# Minibinder design against a Pseudomonadota PEP-CTERM protein-sorting domain-containing protein

Target sequence: MTLKTYAAAAALTIAATQAHATLVNLGDCNGTVGTTCVITSTPPNPVSTNPNNLSLVAWDELQNFVLTEDLRVDRVFDETASFVTTAPGGDFYIKAGTIVSSHYLQWDNDSGLGVDRIQTTISLDSQVFAFITADQNLFNSDYLGLPGLDYADFGNRGLESGDTTVFNGTDVDIDWAATSPGDWTRLITAYSPGGEVPVPAALPLLIGGMGVLGFAGRRRRKA

Starting binder: QQLRFSDDDDDDDDDDKEFFKQLKKLKKTNPKDFKKFLKARIQKKRAKQEEYAVKLLLEYESGGSGGMSPEQFAQILNVLLRLLAAQ

Backbone model:
């Protein structure tokens, strides 16, 4: 009987890919003539790269991450959510224990000859929780970033909090205008179905937690 | 005017601001060590996830704090199974 529980856990080891967790879509890309909006699997590296190309580039970062400490964010979808608390300076925390998925947005205006604008809708596969726009909050959340990508230029990132960003369930509507070398931001969402291990929905309930907790507990006791 | 870049309300905030200042200094003076430090810091933050997920599941089983729903329990279980599979 107990062997079935551990056999089920072992069988799940081969399904650990996140091929389906994504930014789902970028809407109509409006603004300065020549503006483009692209979801990419080959993001700029380092992320501070400034090609002056009127491009919004978006990519998925870590998906379905269990926060082990409170995550400081600049804006939240709902200040009254049970897992949201206030932070100094008008910021917020997403509480430790919350499962989040992370996404990065780089918008690079033209060579700085004038004001450039971008308007689009960013669509995700789960509830949008928060937006990270301040340089220090971006730096402190880089552990949610893609492995191997260089996020190290933390002194030059950020978006002024005055830009228009509207949370709309699983969508974010943006209307940004800038004259500087561009904007970098991080978008935090709920547990993403696309980031799941492909496991029958009933299996976690059948394991009942005790079998899996016992397995995980034995692993934690290694020395 | 409401914008404050150096606004500090707490001793913990002052420690974080000093830490960030020291990191910027390290970045300029020794970029190799700076990048090594960042990589190690990120790895450390990621490494705690499995242990923490087990803690949350155990607290749910005992009727623990945090108000986890059965749905959230199943989600954390899925995350833990994925982390174990990645080893």

Every structure and outcome here reflects a computational prediction of the interface, not a laboratory measurement.

## Leu56Tyr/Leu57Lys

In the starting binder, the first parent, helix 2 residue Leu56 grazes target Val66 and Gly97, and Leu57 grazes target Leu213. The pair appears strongly detrimental to predicted binding. No reliable binding mode emerges, perhaps because added bulk and charge suit these nonpolar surroundings poorly.

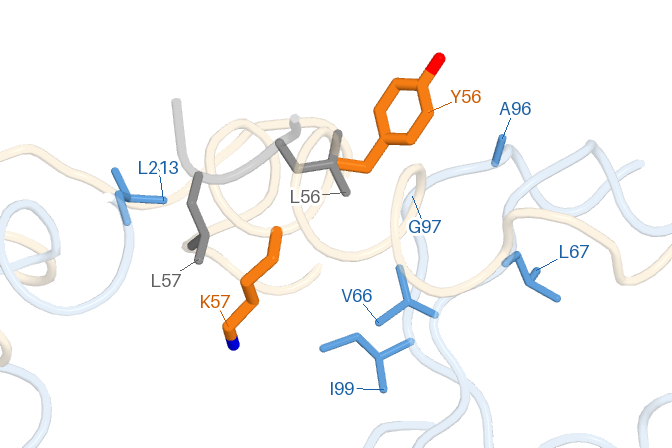
Leu56Tyr/Leu57Lys overlaid on the parent's pose near target Val66, Gly97 and Leu213, with old side chains gray, new ones orange and target residues blue. The close-ups each come from a single predicted structure, whose polar contacts are dashed; the discussion ignores those that don't recur across predictions.

## Glu61Arg/Leu77Val

Glu61 in binder helix 2 rests on target Leu213, while Leu77 in helix 3 has no consistent contact. With these mutations, the modelled association seems to deteriorate. Neither new residue engages the target, so losing the Leu213 contact may contribute.

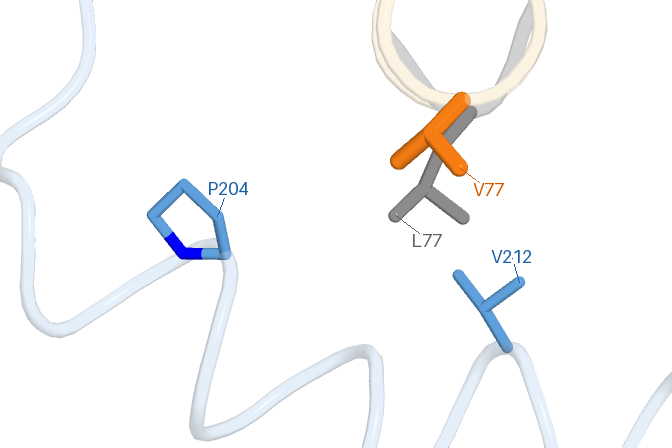
Leu77Val with target Pro204 and Val212.

## Lys17Asn/Glu51Ser/Leu84Phe

These positions, one in each binder helix, make no lasting target contact. After the mutations, the binder is predicted to bind tighter, and this mutant becomes the parent. The pose shifts, Phe84 packs against target Lys4 and Ala7, and binder Arg46 gains packing against target Tyr143. The new aromatic contact is a plausible cause, though no mutation is tested alone.

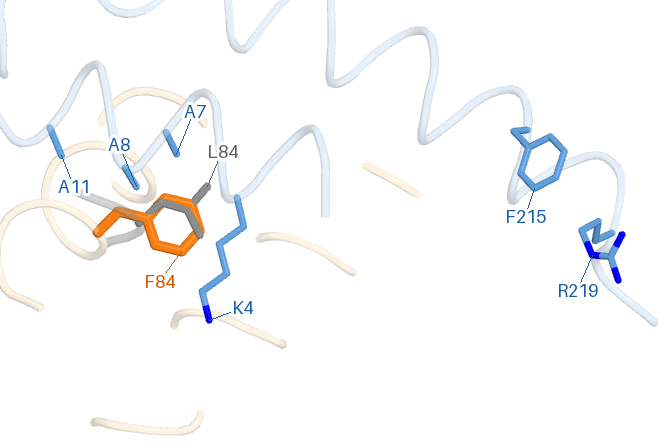
Leu84Phe with target Lys4, Ala7 and Ala11.

## Arg4His/Lys48Arg/Ala85Gly

Binder loop residue Arg4 lies against target Arg75 and hydrogen-bonds to the target's Gly90 backbone; Lys48 and Ala85 touch target Thr68 and Ala11, respectively. Under these mutations, computed affinity moves downward. Arg48 keeps its contact, but His4 disengages and Gly85 only brushes target Val199 and Leu203. The lost contacts may matter, and glycine may also loosen helix 3.

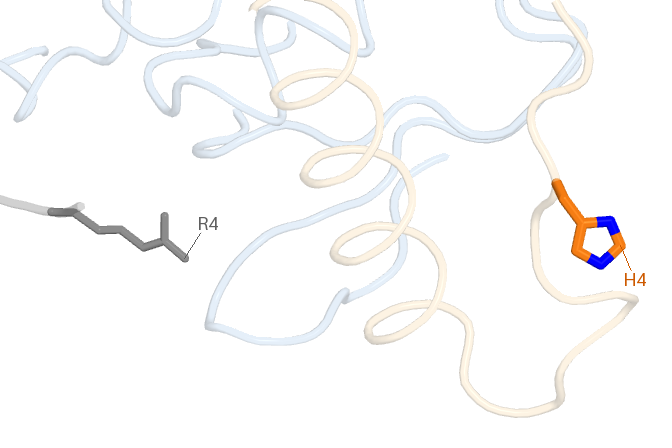
Arg4His, with the parent overlaid on the mutant's pose.

## Lys27Val/Leu38Met

Binder Lys27 forms a salt bridge with target Asp153 and hydrogen-bonds to the neighboring Phe154 backbone; Leu38 covers target Phe139 and Ala152. Carrying both mutations, the binder forms a far weaker predicted interaction than the parent and cannot be placed reliably. Valine cannot reproduce lysine's polar bonds, a likely cost, although methionine may also fit poorly.

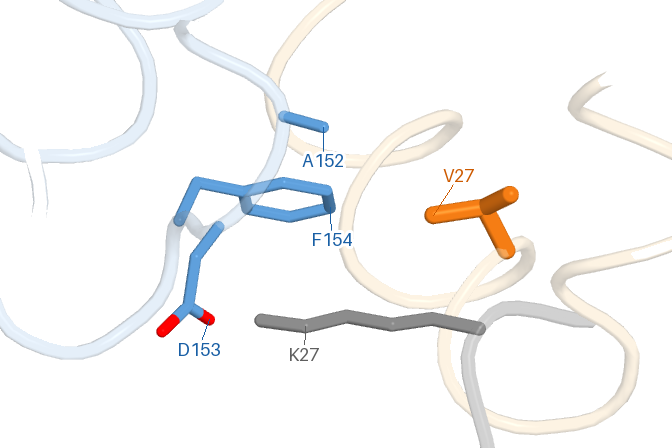
Lys27Val overlaid on the parent's pose beside target Ala152, Asp153 and Phe154.

## Arg4Glu/Ser6Val/Leu77Ile

In the parent, Arg4 contacts target Arg75 and Gly90, Ser6 has no regular partner, and Leu77 now meets target Leu206. The mutations appear detrimental to modelled binding. The loop finds new partners, with Glu4 on target Val166 and Leu3 on target Phe77 and Phe167, but Val6 and Ile77 make only glancing contacts. Binder Tyr52 and Ala85 lose target Leu67 and Ala11, suggesting that the loop's gains do not repay lost helix packing.

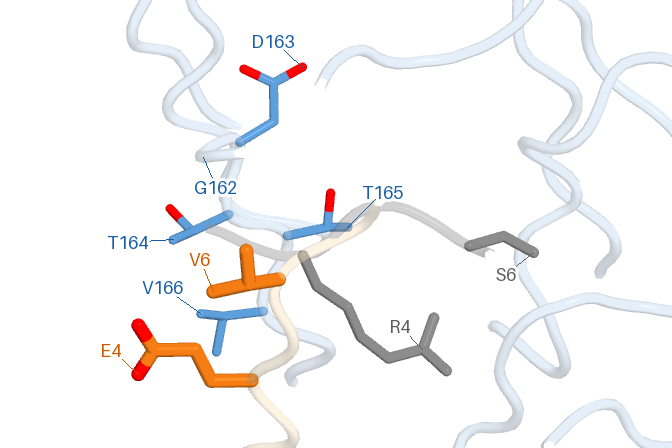
Arg4Glu/Ser6Val near target Gly162 through Val166, with the parent overlaid on the mutant's pose.

## Phe20Tyr/Ala86Glu

Phe20 in binder helix 1 sits against target Gln136 and Phe139; Ala86 has no stable contact. With this pair, the predicted association seems to improve, and the mutant becomes the parent. Tyr20 preserves the ring packing and adds a hydrogen bond to target Asp135, while Glu86 stays unengaged. In the shifted pose, binder Asp13 also hydrogen-bonds to target Tyr93. Tyrosine plausibly suits this aromatic patch with an acidic rim, though its effect is not isolated.

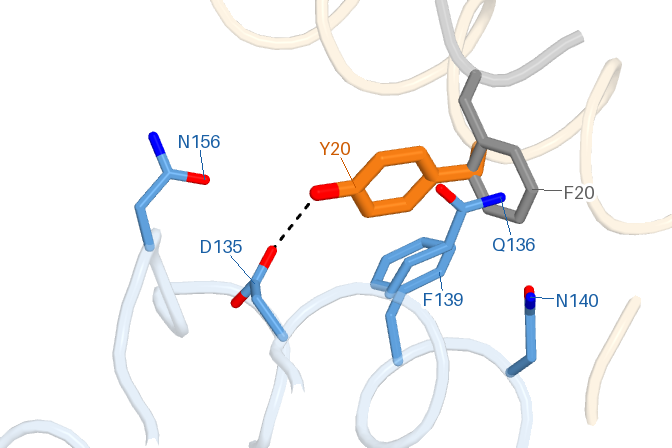
Phe20Tyr with target Asp135, Gln136 and Phe139.

## Leu38Tyr/Gln49Glu

In binder helix 2, Leu38 contacts target Phe139 and Ala152, while Gln49 lies on target Phe65 and Val66 and hydrogen-bonds to the latter's backbone. After these mutations, the binder is expected to bind much more loosely. Tyr38 adds a hydrogen bond to target Asp142. Glu49 keeps its backbone bond but loses the Val66 packing, and binder Leu81 leaves target Leu206. Partly burying a charge, or accommodating the larger ring, may be costly.

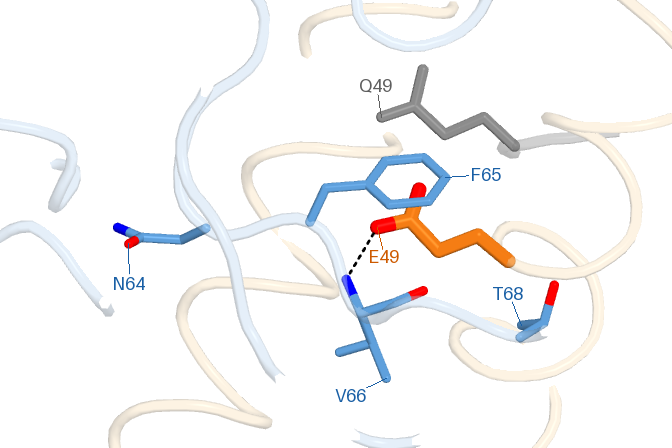
Gln49Glu near target Phe65 and Val66, with the parent overlaid on the mutant's pose.

## Asp16Ala/Gln49Glu

Binder Asp16 touches target Asn140 and lies near the like-charged target Glu69; Gln49 holds target Phe65 and Val66. Under this pair, predicted affinity moves sharply downward, and no dependable pose remains. Removing a repulsion ought to help, so suspicion falls more on Glu49.

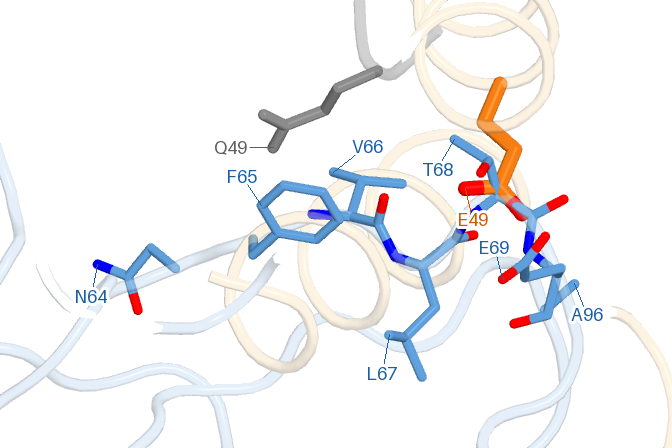
Gln49Glu overlaid on the parent's pose near target Phe65, Val66 and Glu69.

## Asp16Ala/Leu81Ala

Binder Asp16 sits by target Asn140 and Glu69, and Leu81 in helix 3 rests on target Leu206. Carrying both alanines, the binder forms a weaker modelled interaction than the parent. Ala16 disengages, Ala81 moves onto target Val199, and binder Asp13 loses target Tyr93. New helix 2 packing against target Ile207 and Met210 apparently fails to compensate for the shortened side chains.

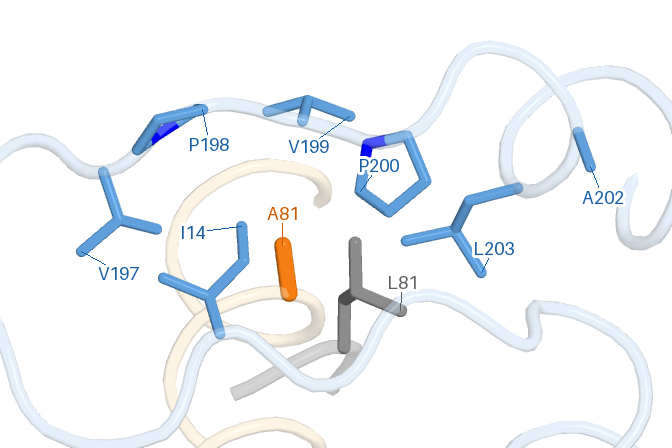
Leu81Ala with target Val199, Ala202 and Leu203.

## Tyr20Thr/Gln75Leu

Binder Tyr20 engages target Asp135, Gln136 and Phe139, and Gln75 in helix 3 leans on target Tyr191. The pair appears severely detrimental to predicted binding, leaving no credible complex. Threonine probably lacks the reach and flat surface to replace the ring, though Leu75 may share responsibility.

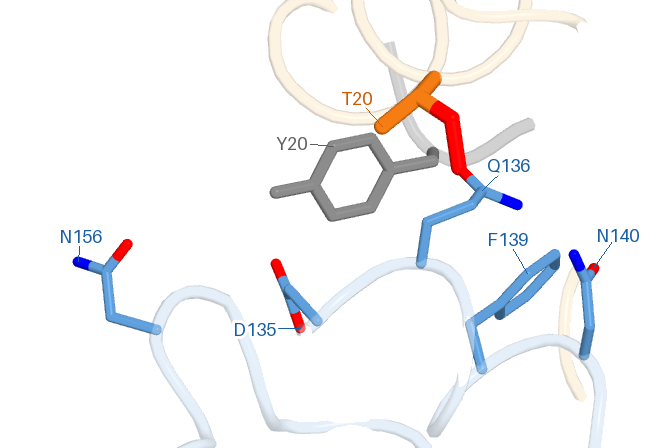
Tyr20Thr with target Asp135, Gln136 and Phe139.

## Gln75Pro/Val79His

Along binder helix 3, Gln75 contacts target Tyr191, and Val79 contacts target Asn64 and Val66. With these mutations, the computed association seems to deteriorate greatly. Pro75 touches target Ile99 and Tyr191. His79 meets target Phe65 and bonds to the target's Asn64 backbone, while binder Arg82 loses its bond there. Proline may distort the helix, and histidine may crowd its neighbors.

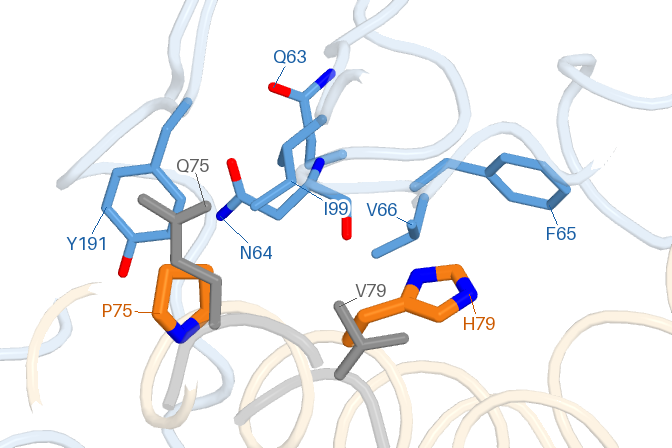
Gln75Pro/Val79His with target Asn64, Phe65, Ile99 and Tyr191.

## Lys45Tyr/Arg82Gln

Binder Lys45 forms a salt bridge with target Glu69 and lies along target Tyr143; Arg82 bonds to the target backbone at Gln63 and Asn64 and touches Val197. After these mutations, the binder is predicted to bind far more loosely. Tyr45 keeps the packing and hydrogen-bonds to Glu69, but Gln82 merely rests on target Glu196, and binder Asp13 loses its salt bridge. Removing positive charges probably suits this acidic surface poorly.

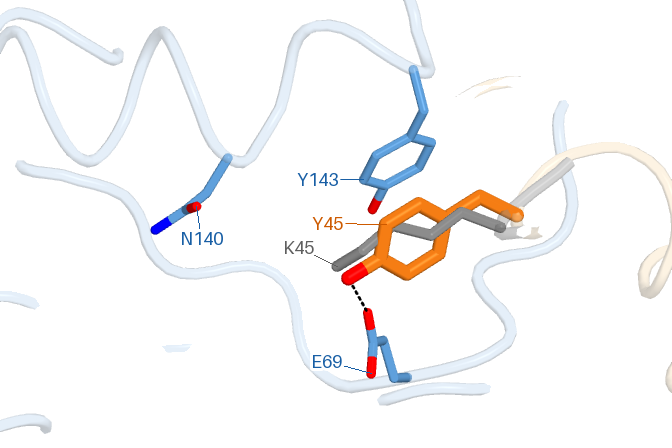
Lys45Tyr with target Glu69, Asn140 and Tyr143.

## Asp13Ser/Gln75Asn

Binder Asp13 forms a salt bridge with target Arg72 and hydrogen-bonds to target Tyr93, while Gln75 meets target Tyr191. Under this pair, modelled affinity moves steeply downward. Asn75 retains its contact but Ser13 loses both partners, making the missing carboxylate the likelier cause.

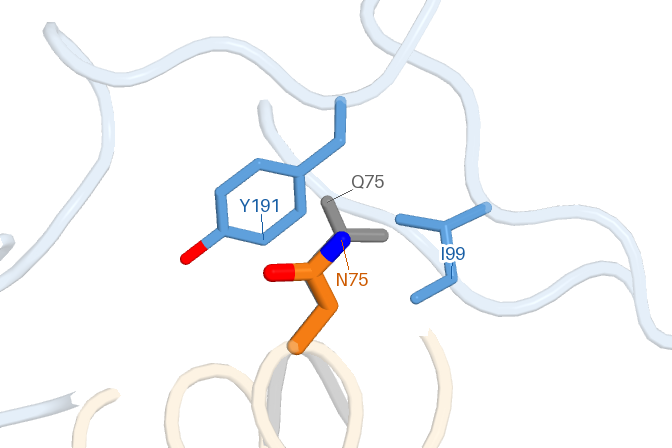
Gln75Asn with target Ile99 and Tyr191.

## Asp13Glu/Leu81Ala

Binder Asp13 pairs with target Arg72 and Tyr93, and Leu81 with target Leu206. Carrying these mutations, the binder forms a weaker predicted interaction than the parent. Glu13 preserves the salt bridge and hydrogen bond, while Ala81 again moves to target Val199 and binder Ile76 loses target Ile99. Both Ala81 mutants decline, suggesting that leucine's reach matters.

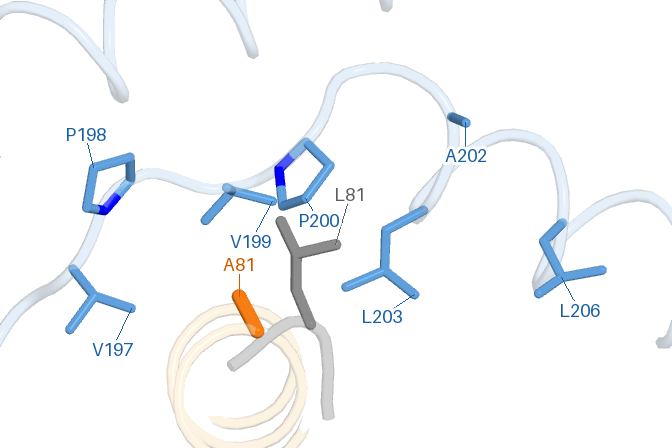
Leu81Ala with target Val199, Leu203 and Leu206.

## Asp16Ala/Phe34Met/Gln49Glu

Binder Asp16 touches target Asn140, Phe34 covers target Ala152, and Gln49 engages target Phe65 and Val66. The combination appears highly detrimental to computed binding, with no trustworthy pose. Asp16Ala/Gln49Glu fares similarly without Met34, so little can be inferred about that position.

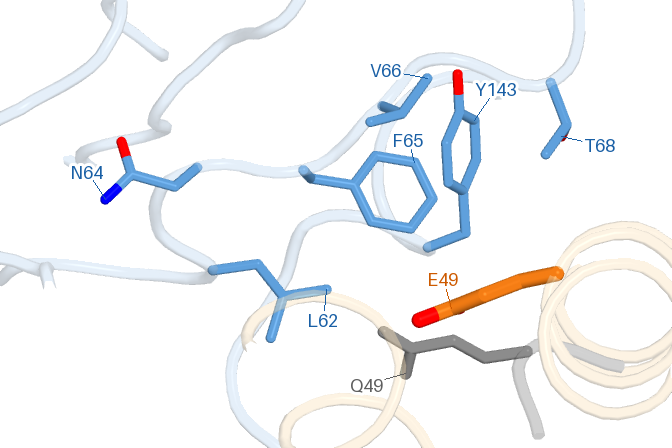
Gln49Glu with target Phe65, Val66 and Tyr143.

## Arg46Glu/Gln49Glu

Binder Arg46 lies against target Leu62 and Tyr143 and bonds to the target backbone at Tyr143 and Gly145; Gln49 bonds to it at Val66. With both glutamates, the predicted association seems to deteriorate drastically, and the binder has no well-defined placement. Glutamate cannot donate arginine's hydrogen bonds, and the added negative charge probably repels the acidic target.

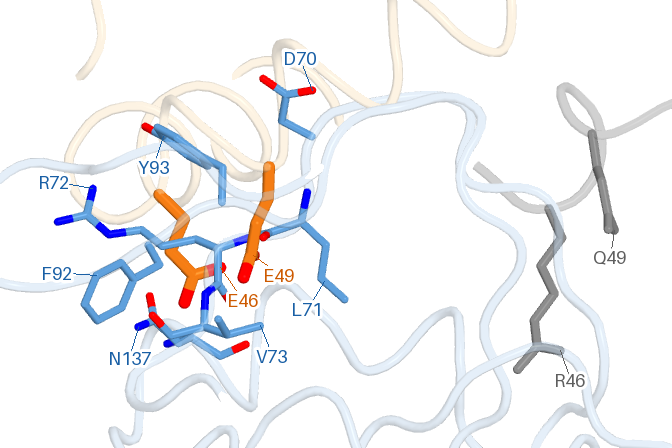
Arg46Glu/Gln49Glu overlaid on the parent's pose, with target Asp70, Arg72 and Tyr93.

## Ile42Tyr/Gln75Leu

Ile42 in binder helix 2 nestles against target Asp142 and Tyr143, and Gln75 against target Tyr191. After these mutations, the binder is expected to bind much more loosely. No convincing complex forms, so contacts cannot explain the loss. Tyrosine may be too bulky here, but Leu75 also appears in an earlier steep decline.

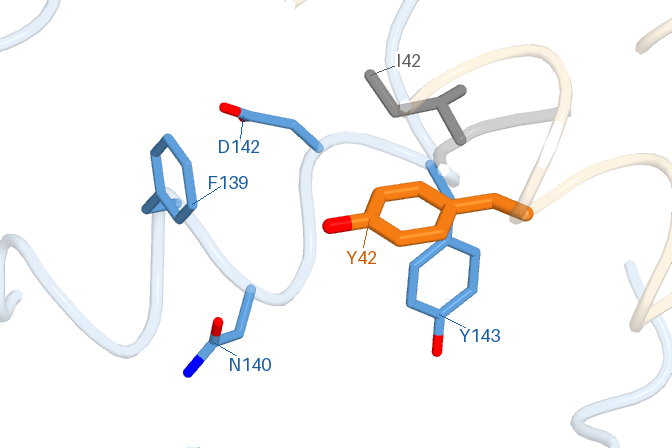
Ile42Tyr overlaid on the parent's pose beside target Phe139, Asp142 and Tyr143.

## Lys17Asn/Phe20Tyr/Glu51Ser/Leu84Phe/Ala86Glu

The best design carries these five mutations, has a confidently modelled interface and is predicted to bind better than the start. In this complex, binder Asn17 hydrogen-bonds to target Gln136, while Phe84 no longer makes a consistent contact, leaving its role uncertain.

Final binder: QQLRFSDDDDDDDDDDNEFYKQLKKLKKTNPKDFKKFLKARIQKKRAKQESYAVKLLLEYESGGSGGMSPEQFAQILNVLLRLFAEQ

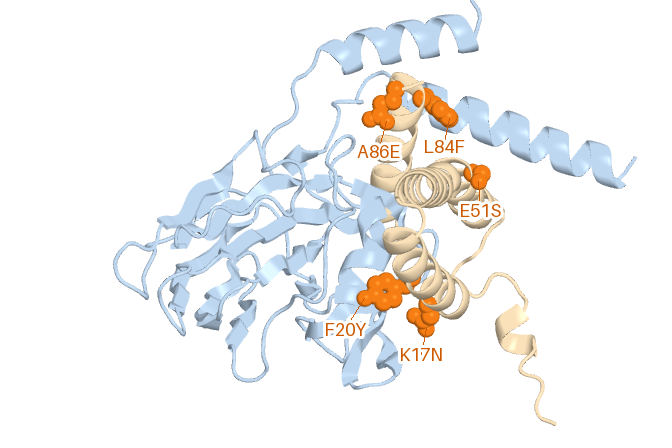
The final complex, with the target pale blue, the binder pale orange and mutated side chains as orange spheres.

The predictions favor a binder that engages the target with all three helices, although every mutant combines changes, so individual preferences are inferences. Helix 1 does best with an acid at position 13 for target Arg72 and Tyr93, an aromatic ring at 20 for target Phe139, preferably tyrosine to reach target Asp135, and lysine at 27 for target Asp153.

On helix 2, they favor aliphatic Leu38 and Ile42 against target Phe139 and Tyr143, positive Lys45 opposite target Glu69, and Arg46 and neutral Gln49 bonding to the target backbone. On helix 3, they favor Gln75 on target Tyr191, compact Val79 by target Val66, Leu81 reaching target Leu206, and Arg82 bonding to the target backbone at Gln63 and Asn64.

The predictions argue against glutamate at binder positions 46 and 49, removing salt bridges, shrinking residues 20 and 81, and putting proline in helix 3. Larger rings at 38, 45 and 79 also warrant caution: each makes a new hydrogen bond, yet each belongs to a mutant with far weaker predicted binding.